The binder, an antibody Fv, covers a largely helical surface on an RNA polymerase sigma-70 region 4 domain-containing protein from Streptomyces carminius. The patch mixes leucines and other nonpolar side chains with a tyrosine and arginines. All structures here are models, and the effects on binding are computed estimates that no experiment has tested.

Target sequence: MPAAYAAFCAPRRDVYTRYVAVRLGCRQLGEELAQAALGDLAMVWSEALQSASPAALAWNLLRSRIAARSSCSRGKGLHRVLPADQADALTLRYRVGVPLGQAADLLGISDREMAALVRTALRGLTDPACIS

Starting design: VH: QVQLVQSGAEVKKPGSSVKVSCKASGGTLRNSIISWVRQAPGQGLEWMGGITVTKGTANYAQKFQGRVTITADESTSTAYMELSSLRSEDTAVYYCARSSAFIPPGLFYVWGKGTTVTVSS VL: QSVLTQPPSVSAAPGQKVTISCSGSSSNIGASIVSWYQQLPGTAPKLLIYDNSIRSSGIPDRFSGSKSGTSATLGITGLQTGDEADYYCGTVDKSNGPGYVFGGGTKLTVL

Folding the sequences together gives this model.
């Protein structure tokens, strides 16, 4: 595989694993699905480099692997009560515990966009209509 | 808006127990942590513990471990804090506060008005 | 003796600005998000700032928060007499298992 692909994957493998483990409550799935998503990325690496954001594309591949495991991804925690992007932002920031800048890089968005997403997500958690 | 309605003031003798209630009005306690925070006269806020309502799992500050019991009844949307072996130093206002079970504690976005407990002989 | 240290009091005239410090350790402020609470006289506390710097709904932008290392700061500009209150920082403290702690509180007087 190209050196650029390896350099892209190396800093992401651990945090993808931790995100999946936290989201699904299953450490073993964390390793399995993170590896699978990065393997999917390998198959489309040329398209990813031509895309607006290889990071966003890789993240969507991870979401697809989680969705395919529907019995584990069903309605747990934040993803049951918030839109997926908001739930991901809070999961990365507060459950995985990564800094705002790293969370933004993982989602393929700017720091400003990430801060707004976190703010909107937290407001959503205090809305009575959202939490019932 | 969800409101937290607390039980009324209590006067207790040393050595007795008190149980304070905290009822959600206009919503449910589902997906909530209910924390208990006390404040002695002229003093600051002191976290006593909290309960993750749906799981029924309570955590306690080390200072209160063994004397405090926090419970919740999801069907009545009510949380309870019971403090035993009361002393005069337990004279305080006791608040309940609500946060989300989905993130770490510290976003206490709703507070009860407090319950005054006076311990005197 | 609070785990989080705040000055006991601060004061300033209307229209002025103040800062309120909150000093902790690597087991609390250094590892966890900081919130700030306002307690007006005779009332329950209310959430002012969370996640170090995010204002709660309805809080004007003259209230600000920041965190650096093991310390956090609440800033208030354009002081009004209605800001006279007790202010508390709070965070998760991990030194004795997960639990929450408040600072000792700071009484703000507007002269």
């Amino acid at each position: 595989m190209p050196a650029a692909y390896a350099a892209f994957c190396a800093p992401r493998r651990d945090v993808y694993t931790r995100y999946v483990a936290v989201r699904l409550g299953c450490r073993q799935l964390g390793e399995e699905l993170a590896q699978a998503a990065l393997g999917d990325l390998a198959m489309v690496w040329s398209e990813a480099l031509q895309s607006a954001s290889p990071a966003a594309l890789a993240w969507n591949l991870l979401r697809s692997r989680i969705a395919a495991r529907s019995s584990c991804s069903r309605g747990k925690g934040l993803h049951r009560v918030l839109p997926a992007d908001q739930a991901d932002a809070l999961t990365l920031r507060y459950r995985v515990g990564v800094p705002l800048g790293q969370a933004a890089d993982l989602l393929g968005i700017s720091d400003r966009e990430m801060a707004a997403l976190v703010r909107t997500a937290l407001r959503g958690l205090t809305d009575p209509a959202c939490i019932s | 808006q969800v409101q937290l309605v607390q039980s009324g003031a209590e006067v207790k003798k040393p050595g007795s127990s008190v149980k304070v209630s905290c009822k959600a009005s206009g919503g449910t306690l589902r997906n909530s942590i209910i924390s208990w925070v006390r404040q002695a006269p002229g003093q600051g806020l002191e976290w006593m513990g909290g309960i993750t309502v749906t799981k029924g799992t309570a955590n306690y500050a080390q200072k209160f471990q063994g004397r405090v019991t926090i419970t919740a009844d999801e069907s009545t949307s009510t949380a309870y804090m019971e403090l035993s072996s009361l002393r005069s130093e337990d004279t305080a206002v006791y608040y309940c506060a609500r946060s989300s079970a989905f993130i770490p504690p510290g976003l206490f976005y709703v507070w009860g008005k407090g319950t005054t407990v006076t311990v005197s002989s | 003796q609070s785990v989080l240290t705040q000055p006991p009091s601060v004061s300033a005239a209307p229209g002025q600005k103040v800062t309120i410090s909150c000093s902790g350790s690597s087991s609390n402020i250094g590892a966890s998000i900081v919130s700030w609470y306002q307690q007006l006289p005779g009332t329950a506390p209310k959430l002012l700032i969370y996640d170090n710097s995010i204002r709660s709904s309805g809080i004007p932008d003259r209230f600000s928060g920041s965190k650096s290392g093991t310390s956090a700061t609440l800033g208030i500009t354009g002081l009004q007499t209605g800001d006279e209150a007790d202010y508390y920082c709070g965070t998760v403290d991990k030194s004795n298992g997960p639990g929450y702690v408040f600072g000792g509180g700071t009484k703000l007087t507007v002269l």

Heavy- and light-chain residues carry the prefixes H: and L:, and target residues carry none. Numbering is sequential along each chain and follows no antibody scheme. At the start, CDR-H3 spans Gly77, Leu78, Val81, Tyr94, Leu122, Leu125 and Thr126, while the light chain meets Arg93, Tyr94, Arg119 and Leu122. Each variant is compared with its parent, the best design up to that point.

## Variant 1: three heavy-chain swaps and one in CDR-L3

H:R30S, H:F102G, H:Y109H and L:S95V together greatly decrease predicted affinity. In the parent, H:Phe102 lies against Gly77, Leu78 and Val81, and H:Tyr109 rests on Thr126; the other two positions make no lasting contact. The variant cannot be placed reliably on the target. Losing the phenyl ring is a plausible cause, although the four effects cannot be separated.

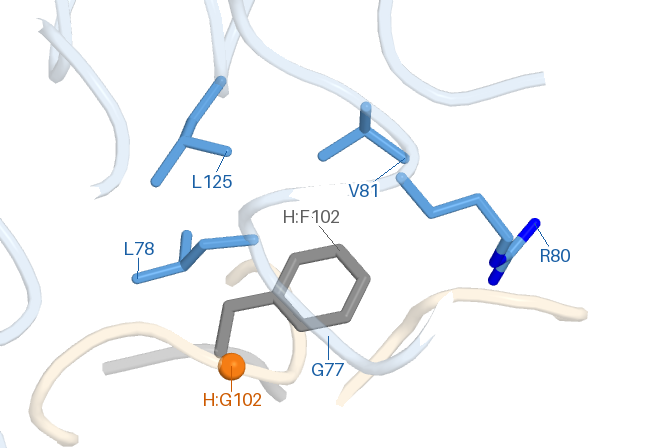
H:F102G, overlaid on the parent's pose near Gly77, Leu78, Val81 and Leu125, with the old side chain gray, the new one orange and target residues blue. Each close-up shows one of several predicted models, with close polar atoms joined by dashes; the text follows the consensus of the predictions, so the two can differ.

## Variant 2: CDR-H1 and CDR-H3

With H:N31A, H:F102Y, H:P104F and H:L107V, predicted binding is weaker. H:Asn31 only grazes Arg80 in the parent, but H:Phe102 covers the Leu78 patch, H:Pro104 meets Tyr94 and H:Leu107 meets Leu122. No dependable pose emerges. A hydroxyl in a nonpolar patch, or the loss of a loop-stiffening proline, could contribute. The starting design remains the parent.

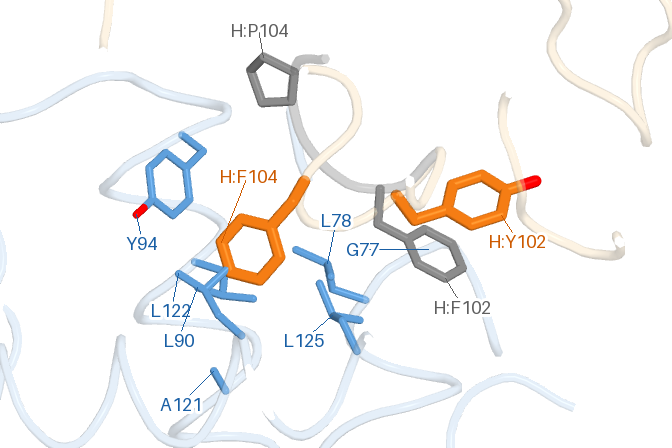
H:F102Y and H:P104F, overlaid on the parent's pose near Gly77, Leu78, Tyr94 and Leu125.

## Variant 3: the flanks of CDR-H3, with CDR-L1

The combination of H:S100Y, H:F108M, H:Y109H and L:I33A is predicted to destabilize the complex severely. It alters the H:Tyr109 contact with Thr126, shortens L:Ile33 beside Tyr94 and puts a ring where H:Ser100 just reaches Leu125. H:Phe108 has no steady contact but may support the loop. With the new pose uncertain, crowding and lost packing both remain possible.

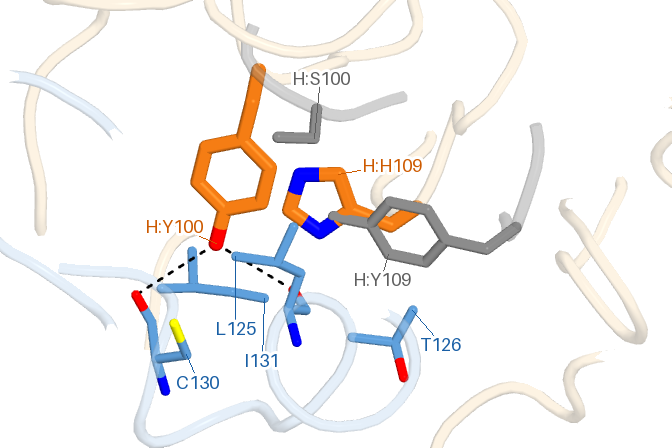
H:S100Y and H:Y109H, with Leu125, Thr126, Cys130 and Ile131.

## Variant 4: light-chain position 99

L:G99V increases predicted affinity, and this variant becomes the parent. Neither glycine nor valine at this CDR-L3 position holds a contact with the target, so direct packing does not explain the gain. Valine may restrict a flexible loop and influence the interface indirectly.

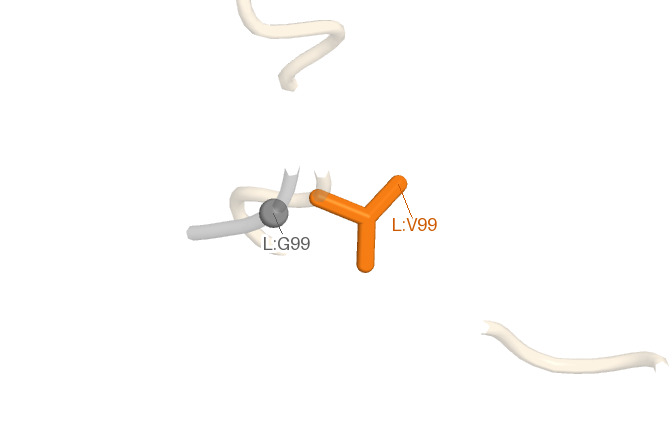
L:G99V, with no target residue near enough to be drawn.

## Variant 5: CDR-H3 and the CDR-L2 region

A design carrying H:I103L, H:P104L, L:Y50N and L:I54L is predicted to bind much more weakly. All four positions touch the target in the parent: H:Ile103, H:Pro104 and L:Tyr50 surround Tyr94, while L:Ile54 lies on Arg119 and Leu122. No reliable pose remains. The leucines preserve nonpolar character but change shape, and asparagine removes a ring, so the fit may suffer in several places.

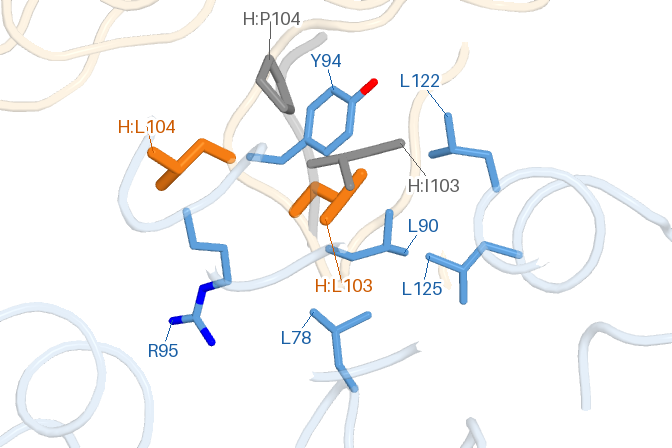
H:I103L and H:P104L, with Leu78, Leu90, Tyr94, Leu122 and Leu125.

## Variant 6: valine at light-chain position 54

Predicted affinity decreases sharply with L:I54V alone. The parent's isoleucine in CDR-L2 packs against Arg119 and Leu122, whereas the variant has no well-defined pose. Valine is only one carbon smaller, which suggests that this contact needs the full reach of isoleucine.

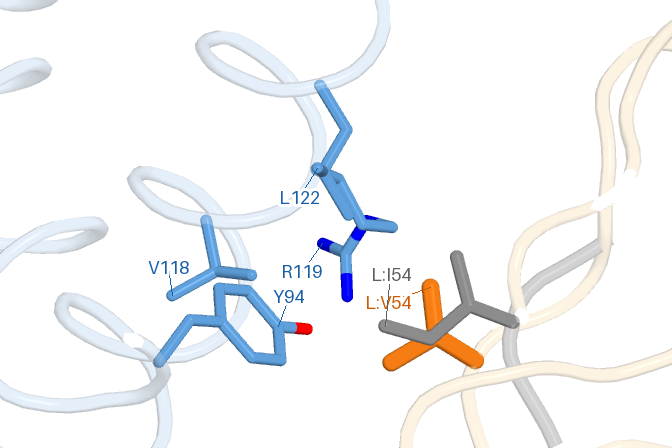
L:I54V, with Tyr94, Val118, Arg119 and Leu122.

## Variant 7: lysine at light-chain position 54

L:I54K makes predicted binding far weaker. The model again fails to settle on a pose. Lysine has ample length, but it exchanges a branched hydrocarbon for a flexible chain with a positive charge near Arg119. Together with the valine result, this suggests that both shape and nonpolar character matter here.

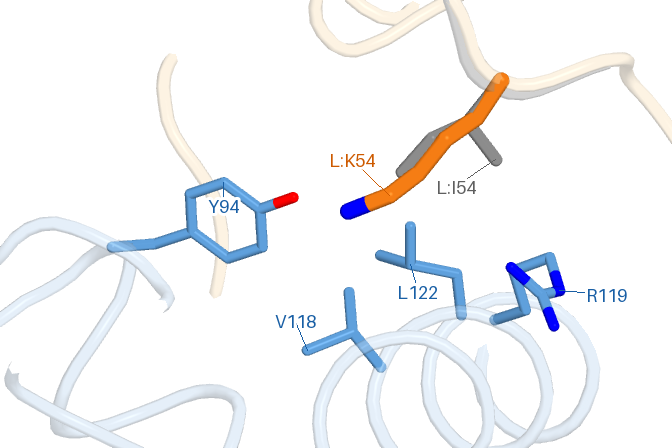
L:I54K, overlaid on the parent's pose near Tyr94, Val118, Arg119 and Leu122.

## Variant 8: heavy-chain position 107

The single swap H:L107I is predicted to destabilize the complex greatly. H:Leu107 only brushes Leu122 and Thr126 in the current parent, yet its isomer leaves the pose unresolved. Such light contacts hardly explain the loss. Branching next to the backbone may disturb the conformation of CDR-H3.

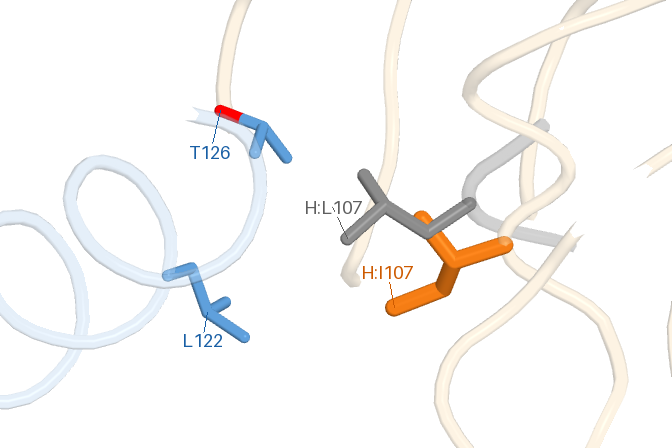
H:L107I, with Leu122 and Thr126.

## Variant 9: light-chain position 50

With L:Y50S, the Fv is predicted to bind far more weakly. The framework residue L:Tyr50 packs against both Tyr94 and Leu122, while serine keeps only a faint touch on Leu122. Contacts form elsewhere, from H:Phe102 to Val81, H:Leu107 to Leu122 and L:Ile33 to Tyr94, but do not compensate. A broad ring seems necessary to bridge the two target side chains.

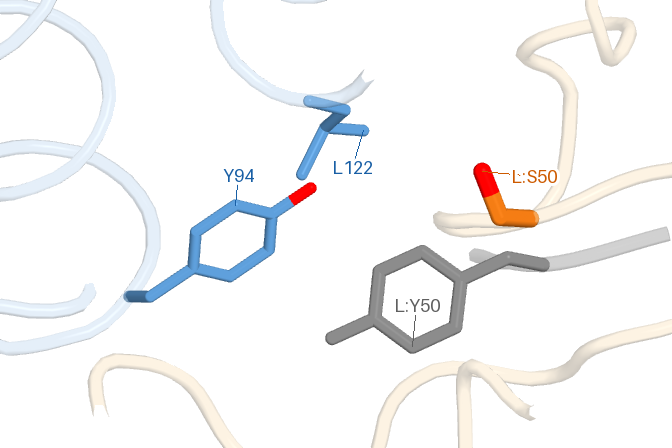
L:Y50S, with Tyr94 and Leu122.

## Variant 10: one heavy-chain and three light-chain swaps

H:Y109H, L:I33A, L:V34P and L:S56P bring a large decrease in predicted affinity. Histidine retains the contact with Thr126, and the three light-chain positions make no steady contact before or after. Elsewhere, H:Ile103 loses Leu125 and L:Ile54 loses Leu122, although H:Arg98 gains Ile131 and H:Phe102 gains Val81. The prolines may distort the backbone supporting the interface, but neither is tested alone.

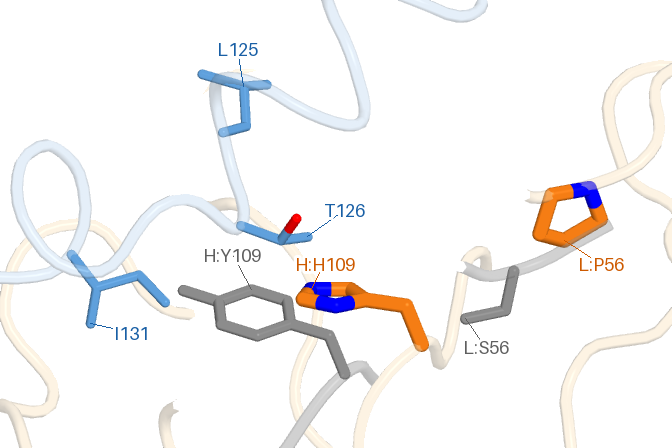
H:Y109H and L:S56P, with Leu125, Thr126 and Ile131.

## Variant 11: the base of CDR-H3 and the light framework

Predicted binding is much weaker after H:R98K, H:S100Y, H:Y109F and L:Y50R. In the parent, H:Arg98 and H:Ser100 skim Ile131 and Leu125, respectively, and H:Tyr109 rests on Thr126. The variant has no trustworthy pose. One likely liability is L:Arg50, which replaces the ring between Tyr94 and Leu122 with a positive charge near an arginine-bearing helix.

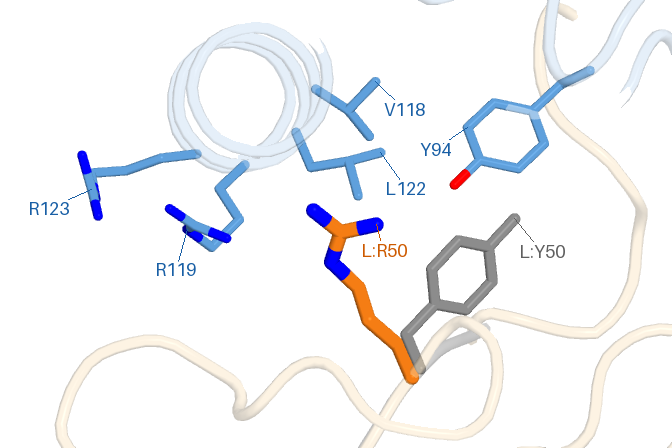
L:Y50R, overlaid on the parent's pose near Tyr94, Arg119, Leu122 and Arg123.

## Variant 12: CDR-H3 and light-chain position 51

Combining H:I103V, H:P104R, H:Y109F and L:D51P is predicted to destabilize the complex substantially. The parent's L:Asp51 forms a salt bridge with Arg93 and a hydrogen bond with Tyr94, and proline can supply neither. H:Pro104, which also meets Tyr94, becomes long and charged. Either change might account for the unresolved pose, and the effects of the two conservative swaps cannot be read out.

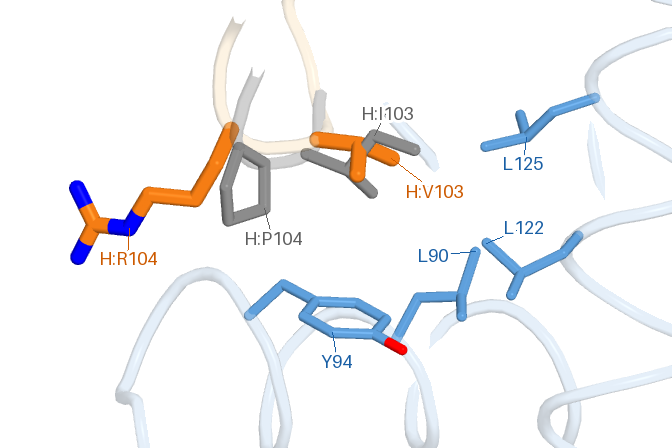
H:I103V and H:P104R, overlaid on the parent's pose near Leu90, Tyr94, Leu122 and Leu125.

## Variant 13: glycine, glutamine, lysine and proline

Predicted affinity decreases steeply with H:I103G, H:L107Q, H:Y109K and L:Y50P. The pose shifts, and Tyr94 loses its packing with both H:103 and L:50. H:Gln107 only grazes Tyr94 and Leu122, H:Lys109 still reaches Thr126, and L:Ile54 leaves Leu122. New contacts from H:Ser100 and H:Phe102 to Leu125, and from H:Phe102 to Val81, apparently cannot make up for the thinner cover around Tyr94.

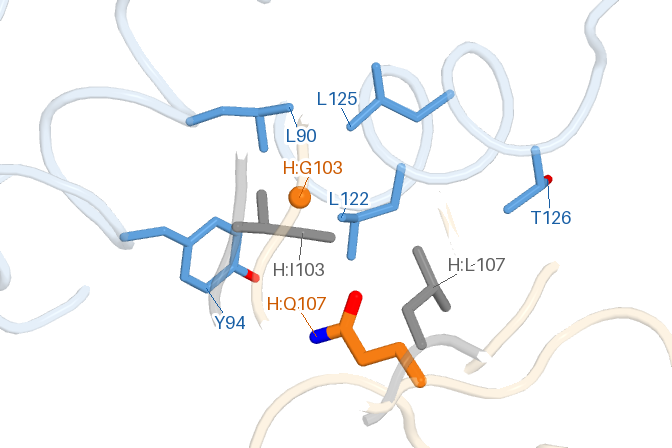
H:I103G and H:L107Q, with Tyr94, Leu122, Leu125 and Thr126.

## Variant 14: heavy-chain position 102

On its own, H:F102G is predicted to make the Fv bind much more weakly. The parent's ring sits on Gly77 and Leu78, and without it no convincing pose is found. Having no side chain, Gly77 probably lets a flat ring approach closely. Removing that ring also loosens the loop, and this swap could by itself account for the loss in variant 1.

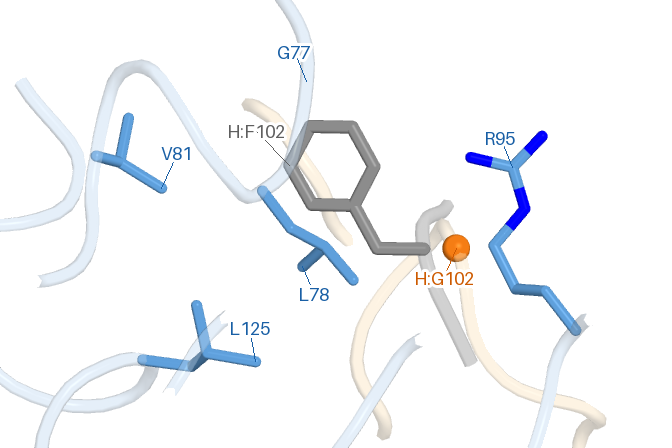
H:F102G, with Gly77, Leu78, Val81 and Leu125.

## Variant 15: three aromatic residues and a valine

H:G27W, H:I103V, H:L107F and L:Y50W together make predicted binding stronger, and all four pass into the new parent. Where glycine had no steady contact, H:Trp27 in CDR-H1 reaches Thr126, Asp127, Pro128 and Ile131. H:Phe107 packs against Leu122 and Thr126, which leucine only brushed, and L:Trp50 maintains the bridge between Tyr94 and Leu122. H:Val103 touches Tyr94 and Leu125 more lightly than isoleucine did, and grazes Leu122. Added aromatic surface is a reasonable explanation, but no single swap can be credited.

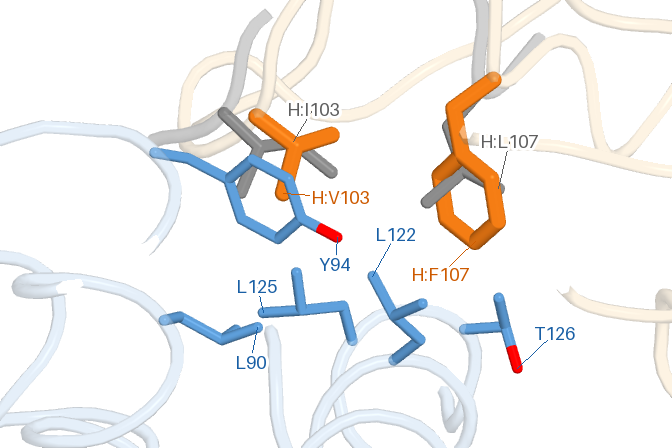
H:I103V and H:L107F, with Tyr94, Leu122, Leu125 and Thr126.

## Variant 16: light-chain position 56

L:S56H is predicted to stabilize the complex further and is retained. Neither serine nor histidine makes a lasting contact with the target, so the reason is unclear. An indirect effect on CDR-L2, which carries L:Asp51 and L:Ile54, is possible.

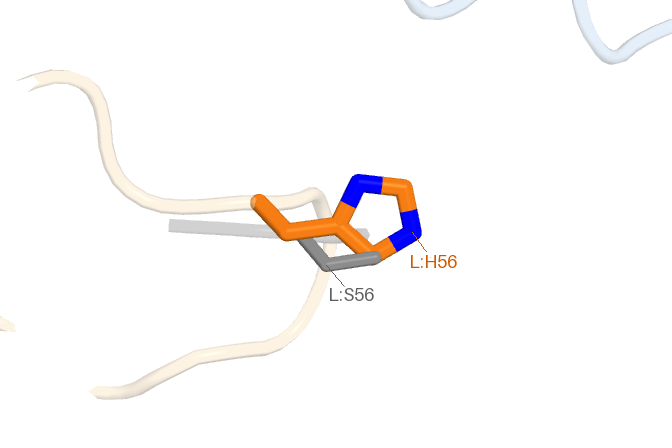
L:S56H, with no target residue close enough to be shown.

## The resulting design and the target's preferences

Variant 16 is the best design overall and is predicted to bind far more tightly than the start. It carries H:G27W, H:I103V, H:L107F, L:Y50W, L:S56H and L:G99V.

Final design: VH: QVQLVQSGAEVKKPGSSVKVSCKASGWTLRNSIISWVRQAPGQGLEWMGGITVTKGTANYAQKFQGRVTITADESTSTAYMELSSLRSEDTAVYYCARSSAFVPPGFFYVWGKGTTVTVSS VL: QSVLTQPPSVSAAPGQKVTISCSGSSSNIGASIVSWYQQLPGTAPKLLIWDNSIRHSGIPDRFSGSKSGTSATLGITGLQTGDEADYYCGTVDKSNGPVYVFGGGTKLTVL

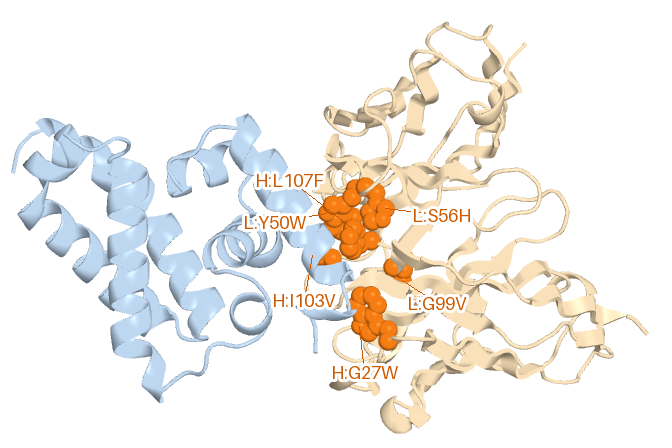
The whole final complex, with the target pale blue, the binder pale orange and side chains that differ from the start as orange spheres.

In this confidently modelled interface, the predictions favor nonpolar cover around Tyr94 and Leu122, with a few polar anchors. L:50 needs a large aromatic residue: tryptophan packs on both and hydrogen-bonds to Tyr94. L:Asp51 pairs with Arg93 and also bonds to Tyr94, while H:Val103 and H:Pro104 pack against that ring. Isoleucine is preferred at L:54, where it now meets Leu100, Val118 and Arg119.

Along the rest of the patch, the models favor rings. H:Phe102 covers Gly77, Leu78, Val81 and Leu125, H:Phe107 spans Leu122 and Thr126, and H:Tyr109 rests on Thr126. H:Trp27 keeps its contact with Pro128, alongside H:Val2. Single swaps support the choices at H:102, L:50 and L:54 most directly, and also favor L:Val99 and L:His56 away from the interface.

The predictions argue against removing the rings at H:102 and L:50, shortening L:Ile54 or placing isoleucine at H:107. Added positive charge near Arg119 also appears unfavorable, and L:Arg55 already lies close to it. Even a conservative swap can be costly on this surface, where shape seems to matter as much as hydrophobicity.